# Designing a minibinder for a Pseudoalteromonas zinc uptake regulator

The target is the zinc uptake regulator, a Fur family transcriptional regulator, from Pseudoalteromonas.

Target sequence: MNKQRLTSTLNKAKQVCLEHGRKFTVQRKQILQILLTTDVPLSAYELASCYKLRTSSSVSVMSVYRILSFLESVNLVRRLNSANKYIAYGTDSEVFKREISLFLICRHCQKVETLAVSQSDVAKLFPHFADVGFTSQTKQFEMMGVCSECQAKLA

Starting binder sequence: MLEEMLAEARKLGVKDIPVFLALAKMHLKETGGEKPTAQEYQNIADEAEDMGPETYKNDPALQKFMQ

Predicted complex (target, then binder):
Amino acid sequence: MNKQRLTSTLNKAKQVCLEHGRKFTVQRKQILQILLTTDVPLSAYELASCYKLRTSSSVSVMSVYRILSFLESVNLVRRLNSANKYIAYGTDSEVFKREISLFLICRHCQKVETLAVSQSDVAKLFPHFADVGFTSQTKQFEMMGVCSECQAKLA
Amino acid sequence: MLEEMLAEARKLGVKDIPVFLALAKMHLKETGGEKPTAQEYQNIADEAEDMGPETYKNDPALQKFMQ
């Protein structure tokens, strides 16, 4: 992510916090910035370590979890349930308020691509849910695979 | 260390001192007891200011440090 896109994304995050009556604190900004500038998902423990390296200040892991819980509640980050690690949405986080997130996780490099999937797309993929009276409320799909970069290296 | 934390709370103008103290104690426990820096105290004060009653009522780990 380039510097201009990072600045724009952080300004947007500040605005989102203001809309919820909440501060975009230094710690919230720093945690979000680490996630936005790191290519792979990070755990709360890894974030606390990165925070120390980048800021020379310590942050408790419990504070990191509270920060992540807040950032997730305002749809700026998402937890990958399969790894208990977190990613940040880029500049288009508003799209994922209504749409389902499809996370494509590379098993070799751990990089994640994020796509938006509509409810109608889910209905097309799983037409038989209605046959058993099931209504899906999933917010995300997590798929393991191999990204184009790693496919090239393995070939 | 409590006296230092109380002095910092007063210096920083913290409104909810019990929440600030609980956050500071939690920080010390997780960082191995090292004295928080001035910036770390400011971060803790910011967190305490941003917490509403519903946030800390629903945080059992934080409530254990509130006495």
């Amino acid at each position: 992510m380039n510097k201009q896109r990072l600045t724009s994304t952080l300004n947007k995050a500040k605005q989102v916090c203001l809309e919820h009556g909440r501060k975009f604190t230094v710690q919230r900004k720093q945690i979000l910035q680490i996630l936005l500038t790191t290519d792979v998902p990070l755990s709360a423990y890894e974030l606390a370590s990165c925070y120390k390296l980048r800021t020379s200040s310590s942050v408790s892991v419990m504070s990191v979890y509270r920060i992540l819980s807040f950032l997730e509640s305002v749809n700026l980050v998402r937890r990958l349930n399969s790894a208990n690690k977190y990613i940040a949405y880029g500049t288009d986080s508003e799209v994922f308020k209504r749409e389902i997130s499809l996370f494509l996780i590379c098993r070799h490099c751990q990089k994640v691509e994020t796509l938006a999937v509509s409810q109608s797309d889910v209905a097309k993929l799983f037409p038989h849910f209605a046959d058993v009276g099931f209504t899906s409320q999933t917010k995300q799909f997590e798929m393991m695979g191999v990204c184009s970069e790693c496919q090239a290296k393995l070939a | 260390m409590l006296e230092e934390m109380l002095a910092e709370a007063r210096k920083l103008g913290v409104k909810d001192i019990p929440v600030f103290l609980a956050l500071a104690k939690m920080h010390l426990k997780e960082t191995g007891g090292e004295k928080p820096t001035a910036q770390e105290y400011q971060n803790i004060a910011d967190e305490a200011e941003d917490m509403g009653p519903e946030t800390y009522k629903n945080d059992p780990a934080l409530q254990k440090f509130m006495q």

All structures and binding outcomes here are computed predictions, and none has been measured in the laboratory.

## Binder helices 3 and 5 opposite target residues 57 to 66

Trial 1 is p.Glu47Asn. Glu47, in binder helix 3, forms a hydrogen bond with target Ser63 and a salt bridge with target Arg66, both in a helix. Predicted binding is much weaker than for the parent sequence, here the starting design, and the replacement is dropped. The variant has no reliable placement on the target. Asparagine is shorter and neutral, so it probably loses both the reach and the attraction to arginine.

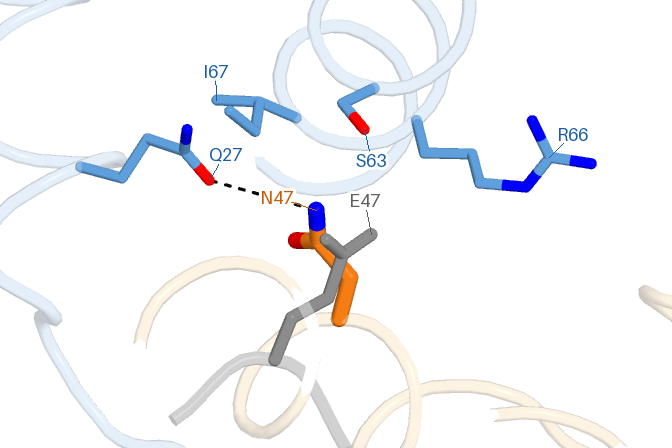
Close-up of p.Glu47Asn, with the old side chain in gray, the new one in orange, and target Gln27, Ser63, Arg66 and Ile67 in blue. Each close-up shows one of several predicted models, with close polar atoms joined by dashes; only those that persist from model to model count as bonds in the text.

Trial 2, p.Ala61Glu, changes a residue in binder helix 5 that only grazes target Met62. The variant ranks level with the parent sequence and is not kept. The glutamate rests against Met62 but finds no charged partner, which may explain why the closer contact adds nothing.

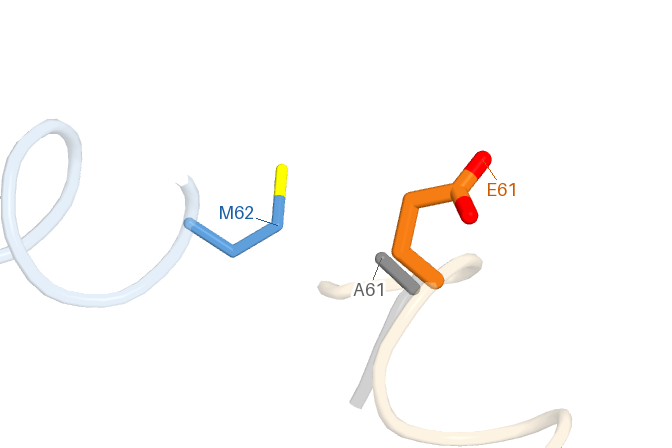
The binder replacement p.Ala61Glu with target Met62.

Trial 3 makes p.Glu47Leu at the binder position that holds target Ser63 and Arg66. The variant is expected to be a far weaker binder and is discarded. Its binding arrangement is uncertain. Leucine supplies bulk but can form neither a side-chain hydrogen bond nor a salt bridge, a likely mismatch for these polar partners.

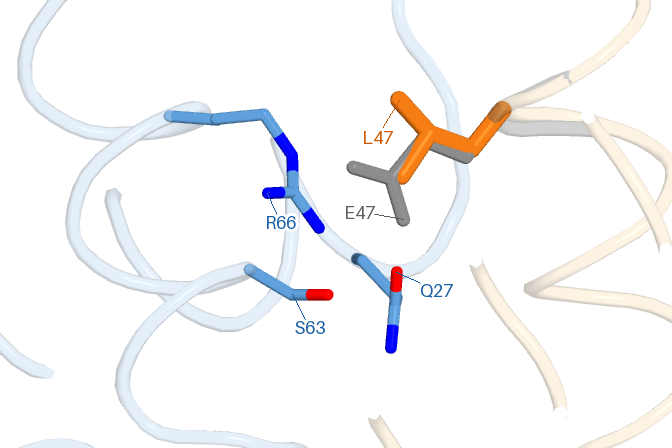
The p.Glu47Leu variant overlaid on the parent's pose, with target Gln27, Ser63 and Arg66.

In trial 4, p.Glu40Gln alters a helix 3 residue that lies against the target's loop residues Ser57 and Ser58 and hydrogen bonds to the Ser58 backbone. It ranks lower, so Glu40 stays. No dependable complex emerges. Glutamine is nearly the same shape, which suggests that the charge matters: a carboxylate accepts hydrogen bonds more strongly than an amide.

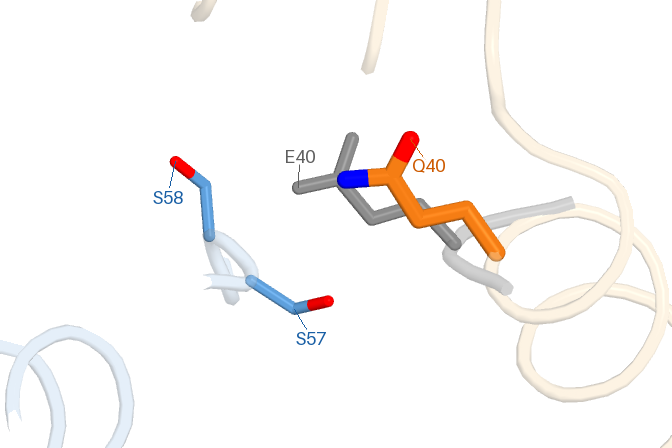
Close-up of p.Glu40Gln beside target Ser57 and Ser58.

Trial 5 is p.Gln39His, next door in helix 3, where the binder's glutamine just brushes target Ser57. The replacement is predicted to impair binding severely and is set aside. The variant cannot be positioned with confidence. So slight an original contact does not explain the loss, though a rigid ring may fit poorly beside the loop.

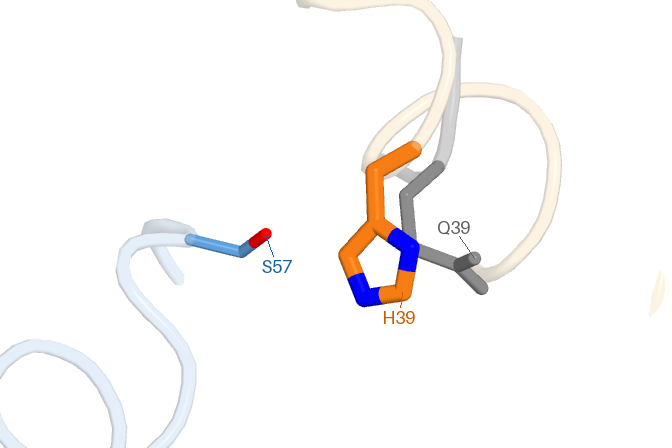
Close-up of p.Gln39His with target Ser57.

Trial 6, p.Glu47Lys, reverses the charge of the binder residue paired with target Ser63 and Arg66. The variant ranks far worse, and the parent sequence stands. The prediction settles on no trustworthy pose. Lysine has ample length, but its positive tip would be expected to repel Arg66.

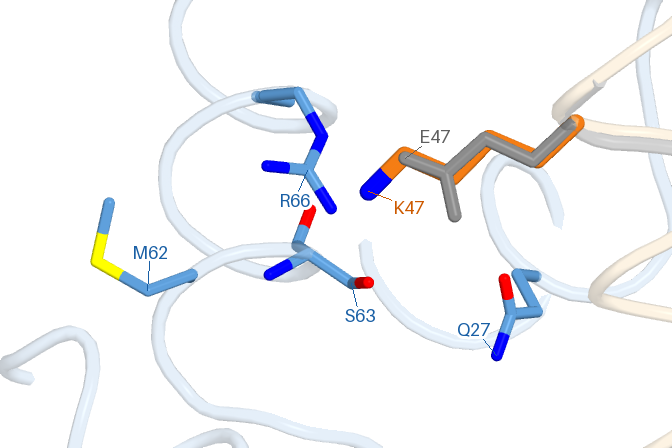
The p.Glu47Lys variant superimposed on the parent's pose, with target Gln27, Met62, Ser63 and Arg66.

Trial 7 introduces p.Glu40Ile where the binder leans on target Ser57 and Ser58 and bonds to the latter's backbone. Predicted binding is much weaker, and Glu40 is retained. Again the complex is poorly defined. Isoleucine has no side-chain acceptor at all, which plausibly explains why it loses more than glutamine does.

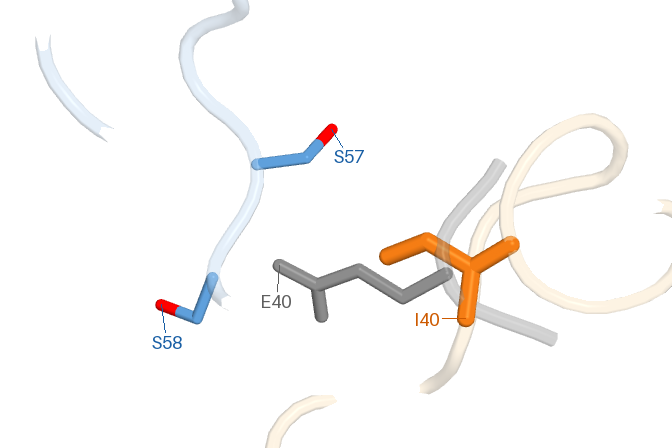
Close-up of p.Glu40Ile with target Ser57 and Ser58.

## The rim of the target's serine-rich loop

Trial 8 is p.His27Gln in binder helix 2, where the histidine sits against target Ser58. The ranking is essentially unchanged, and the parent sequence keeps its histidine. Glutamine lies against Ser58 too, so this contact seems to need a side chain of suitable size more than it needs a ring.

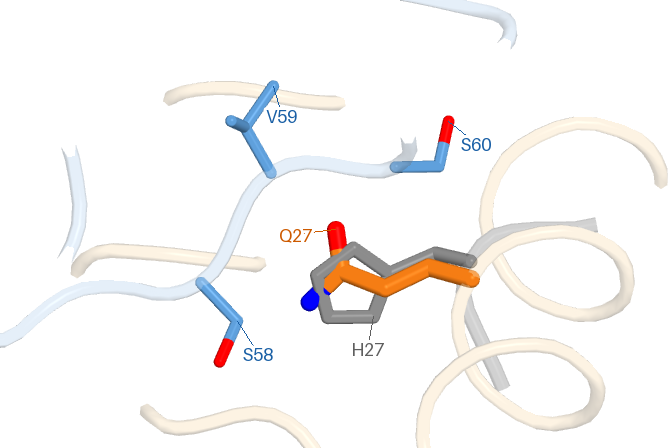
The binder replacement p.His27Gln near target Ser58, Val59 and Ser60.

Trial 9, p.Gln39Glu, adds a charge to the binder residue that skims target Ser57. Predicted binding is about the same, and the replacement is not adopted. Glu39 gains a hydrogen bond to Ser57, but an exposed bond may do little more than replace one with water. Unlike histidine, glutamate preserves the shape of glutamine, perhaps why it is tolerated.

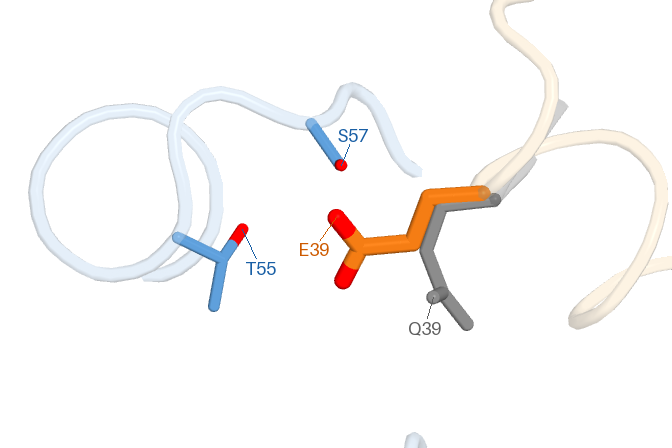
Close-up of p.Gln39Glu with target Thr55 and Ser57.

## The target helix bearing Met62 and Arg66, and the nearby Tyr51

In trial 10, p.Asp59Ala replaces a binder loop residue that forms a salt bridge with target Arg66. The variant is expected to be a weaker binder and is not carried forward. Its position on the target is unresolved. Alanine cannot make the bridge, and the result suggests that Arg66 benefits from this acid even with binder Glu47 present.

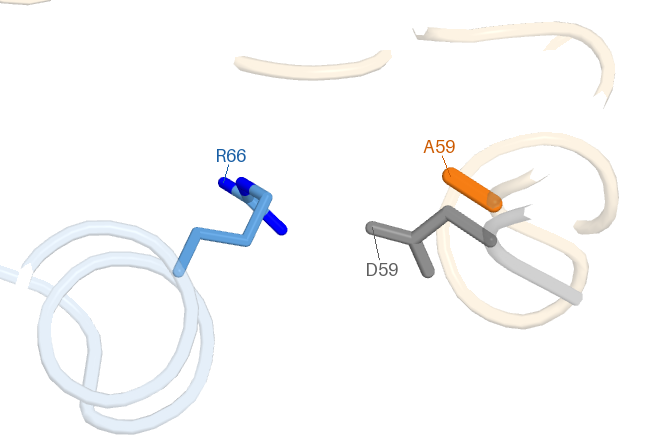
Close-up of p.Asp59Ala with target Arg66.

Trial 11 is p.Glu30Asn. From binder helix 2, Glu30 contacts target Ser60 and Met62 and hydrogen bonds to the backbone of target Val61 and Met62. The variant ranks far lower and is dropped. No convincing pose is found. These target residues begin a helix, where free backbone NH groups suit a negative charge. A shorter, neutral amide probably caps them poorly.

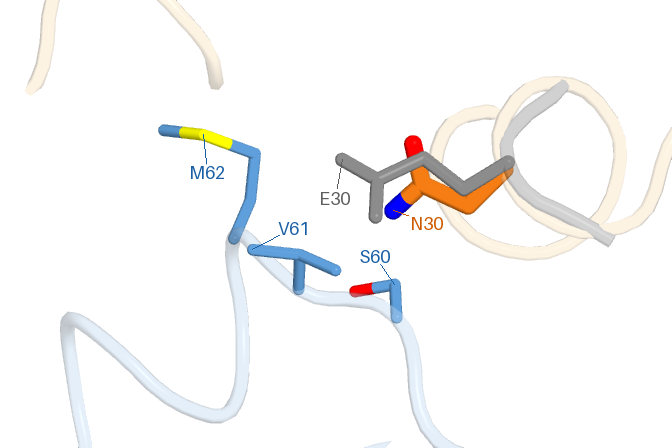
The p.Glu30Asn variant laid over the parent's pose, with target Ser60, Val61 and Met62.

Trial 12, p.Glu47Asp, shortens the binder acid that engages target Ser63 and Arg66 by one carbon. It is predicted to impair binding, so the parent sequence is unchanged. The modelled complex is unreliable. Charge alone appears insufficient: aspartate may fall short of its partners, and it is also less favorable in a helix.

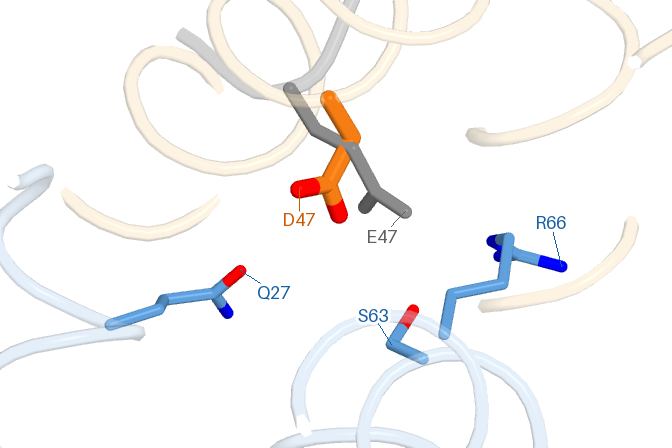
Close-up of p.Glu47Asp with target Gln27, Ser63 and Arg66.

Trial 13 makes p.Asn43Tyr in binder helix 3. Asn43 lies against target Gln27 and hydrogen bonds to target Tyr51, both helical residues. The variant ranks worse and is discarded. It has no well-supported placement. The large ring may crowd this spot, and its hydroxyl would sit too far out to repeat the asparagine's bond.

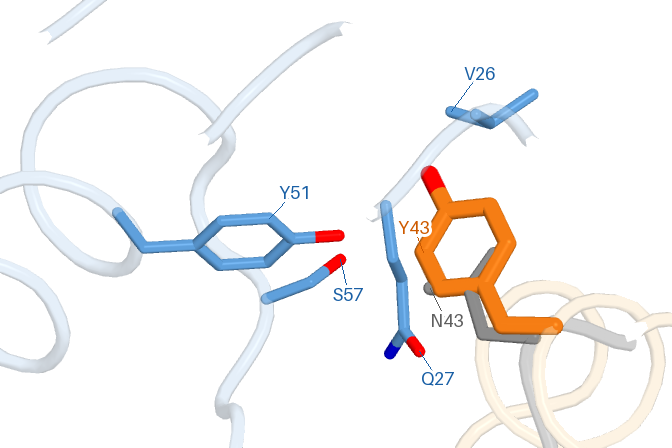
Close-up of p.Asn43Tyr among target Val26, Gln27, Tyr51 and Ser57.

Trial 14 is p.Glu47Ala, which trims the binder's partner for target Ser63 and Arg66 to a methyl group. Predicted binding is far weaker, and Glu47 remains. The pose is again in doubt. Alanine suits helices and is too small to clash, so the loss points to the glutamate's own interactions.

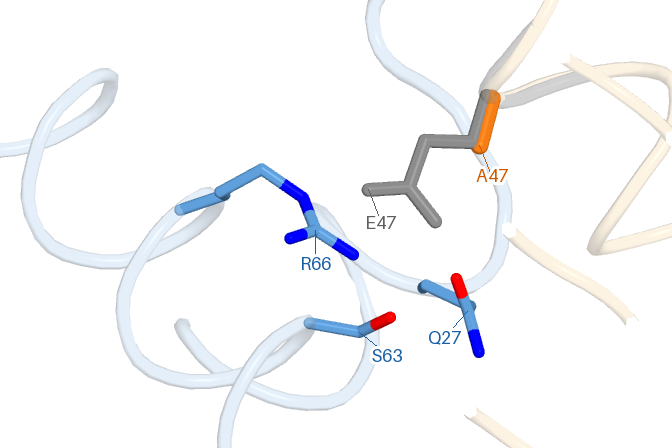
The p.Glu47Ala variant overlaid on the parent's pose, with target Gln27, Ser63 and Arg66.

## Binder helices 2 to 4 and the target's basic surface

Trial 15, p.Thr55Glu, changes a residue in binder helix 4 that has no consistent contact with the target. The variant ranks higher and becomes the parent sequence. Glu55 forms a salt bridge with Arg22, in a target loop, which binder Asp50 also engages. The longer, charged side chain likely spans a gap that threonine cannot, at no cost to an existing contact.

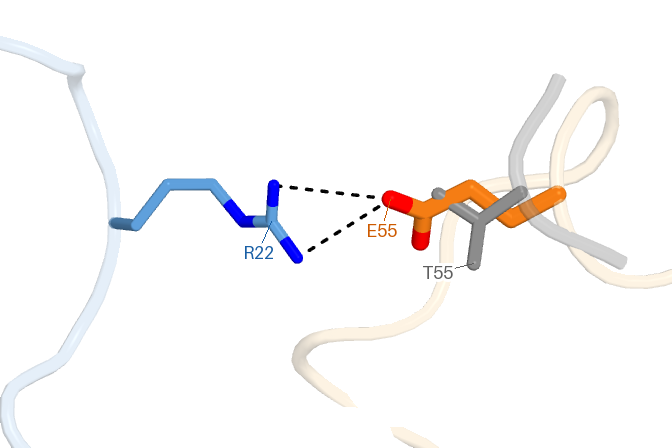
Close-up of p.Thr55Glu with target Arg22.

Trial 16 applies p.Glu47Asp to this new parent sequence, in which Glu47 still bonds to target Ser63 and Arg66. The variant is expected to be a much weaker binder and is not kept. Once more, no pose can be trusted. The added bridge to Arg22 apparently cannot make up for a shorter acid here. The contacts do not explain why the drop is larger than in trial 12.

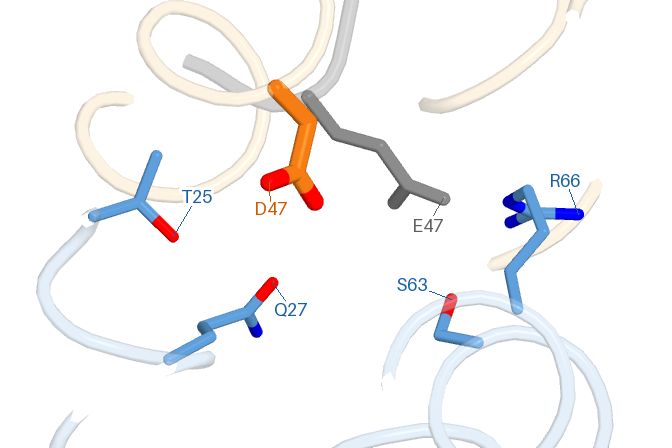
Close-up of p.Glu47Asp with target Thr25, Gln27, Ser63 and Arg66.

Trial 17 is p.Met26Glu, in binder helix 2, where the methionine rests on target Met62. The replacement is predicted to improve binding greatly and joins Glu55 in the parent sequence. Glu26 keeps the contact with Met62 and adds a salt bridge to target Arg66, alongside binder Glu47 and Asp59. The gain probably comes from doing both jobs, with the carbon stem packing and the carboxylate pairing.

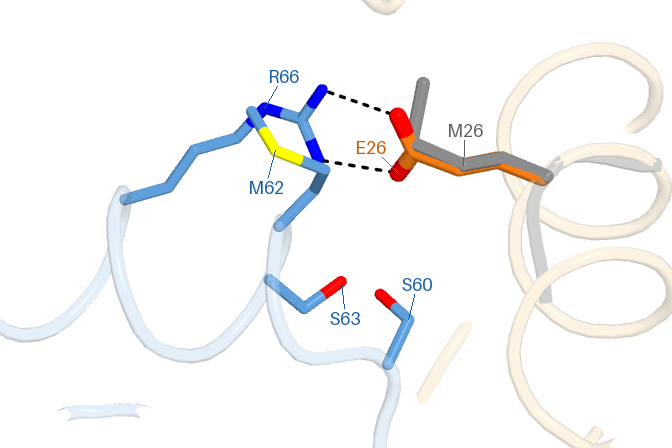
Close-up of p.Met26Glu with target Ser60, Met62, Ser63 and Arg66.

Trial 18, p.Glu26Lys, puts a positive charge at the binder position now touching target Met62 and bridging to Arg66. It ranks far worse, so Glu26 stays. The binder adopts a different pose, in which Lys26 has no lasting target contact. Repulsion from Arg66 is the likely cause, since methionine, glutamate and lysine all offer a flexible stem but fare according to their charge.

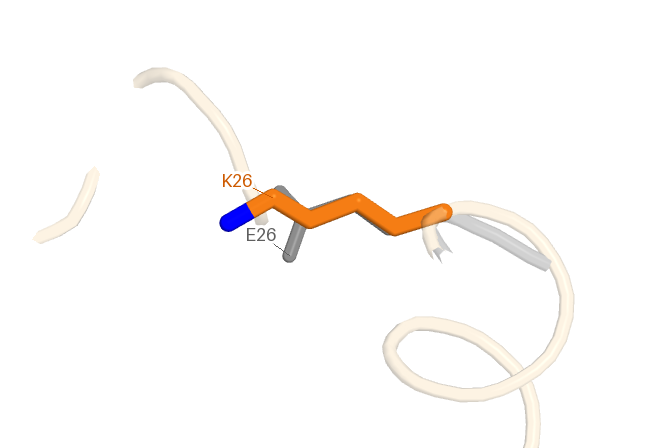
Close-up of p.Glu26Lys, with the parent binder superimposed on the variant's pose.

## What the target asks of a binder

The best design overall comes from trial 17 and carries p.Met26Glu/p.Thr55Glu. It ranks far higher than the starting design, and its interface is predicted with confidence.

Final binder sequence: MLEEMLAEARKLGVKDIPVFLALAKEHLKETGGEKPTAQEYQNIADEAEDMGPEEYKNDPALQKFMQ

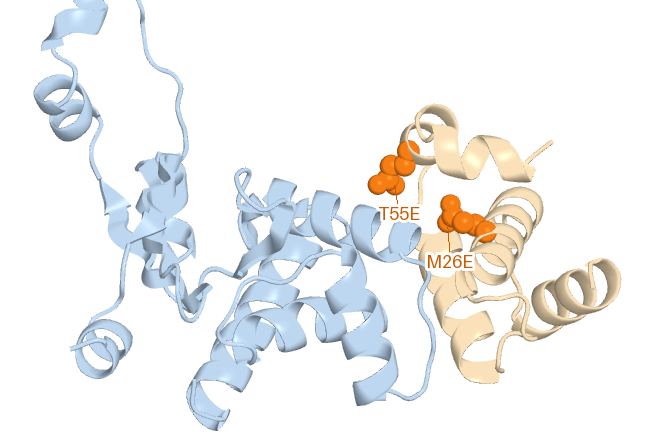
The final complex, with the target in pale blue, the binder in pale orange and the side chains that differ from the start as orange spheres.

The predictions favor an acidic binder face whose side chains have the length to meet their partners. Target Arg66 is central, surrounded by binder Glu26, Glu47 and Asp59. Position 47, which also bonds to target Ser63, accepts none of the alternatives tried, not even aspartate. Position 26 does best with glutamate, which covers target Met62 while reaching the arginine.

Glutamate is also favored at binder positions 30 and 40, which bond to the target backbone at Val61 and Met62 and at Ser58, respectively. At position 43, the compact, polar asparagine is preferred to tyrosine opposite target Gln27 and Tyr51. On the other basic patch, binder Glu55 pairs with target Arg22. Nearby, binder Asp50 bridges to target Arg22 and Arg28, and binder Glu49 to target Lys23, though neither acid is tested by replacement.

Not every added acid helps. Glutamate at binder position 39 or 61 leaves predicted binding unchanged, as does glutamine at 27, and both gains come with a new salt bridge to a target arginine. The predictions argue against placing lysine opposite Arg66, neutralizing or shortening the key acids, and putting a ring at binder position 39 or 43.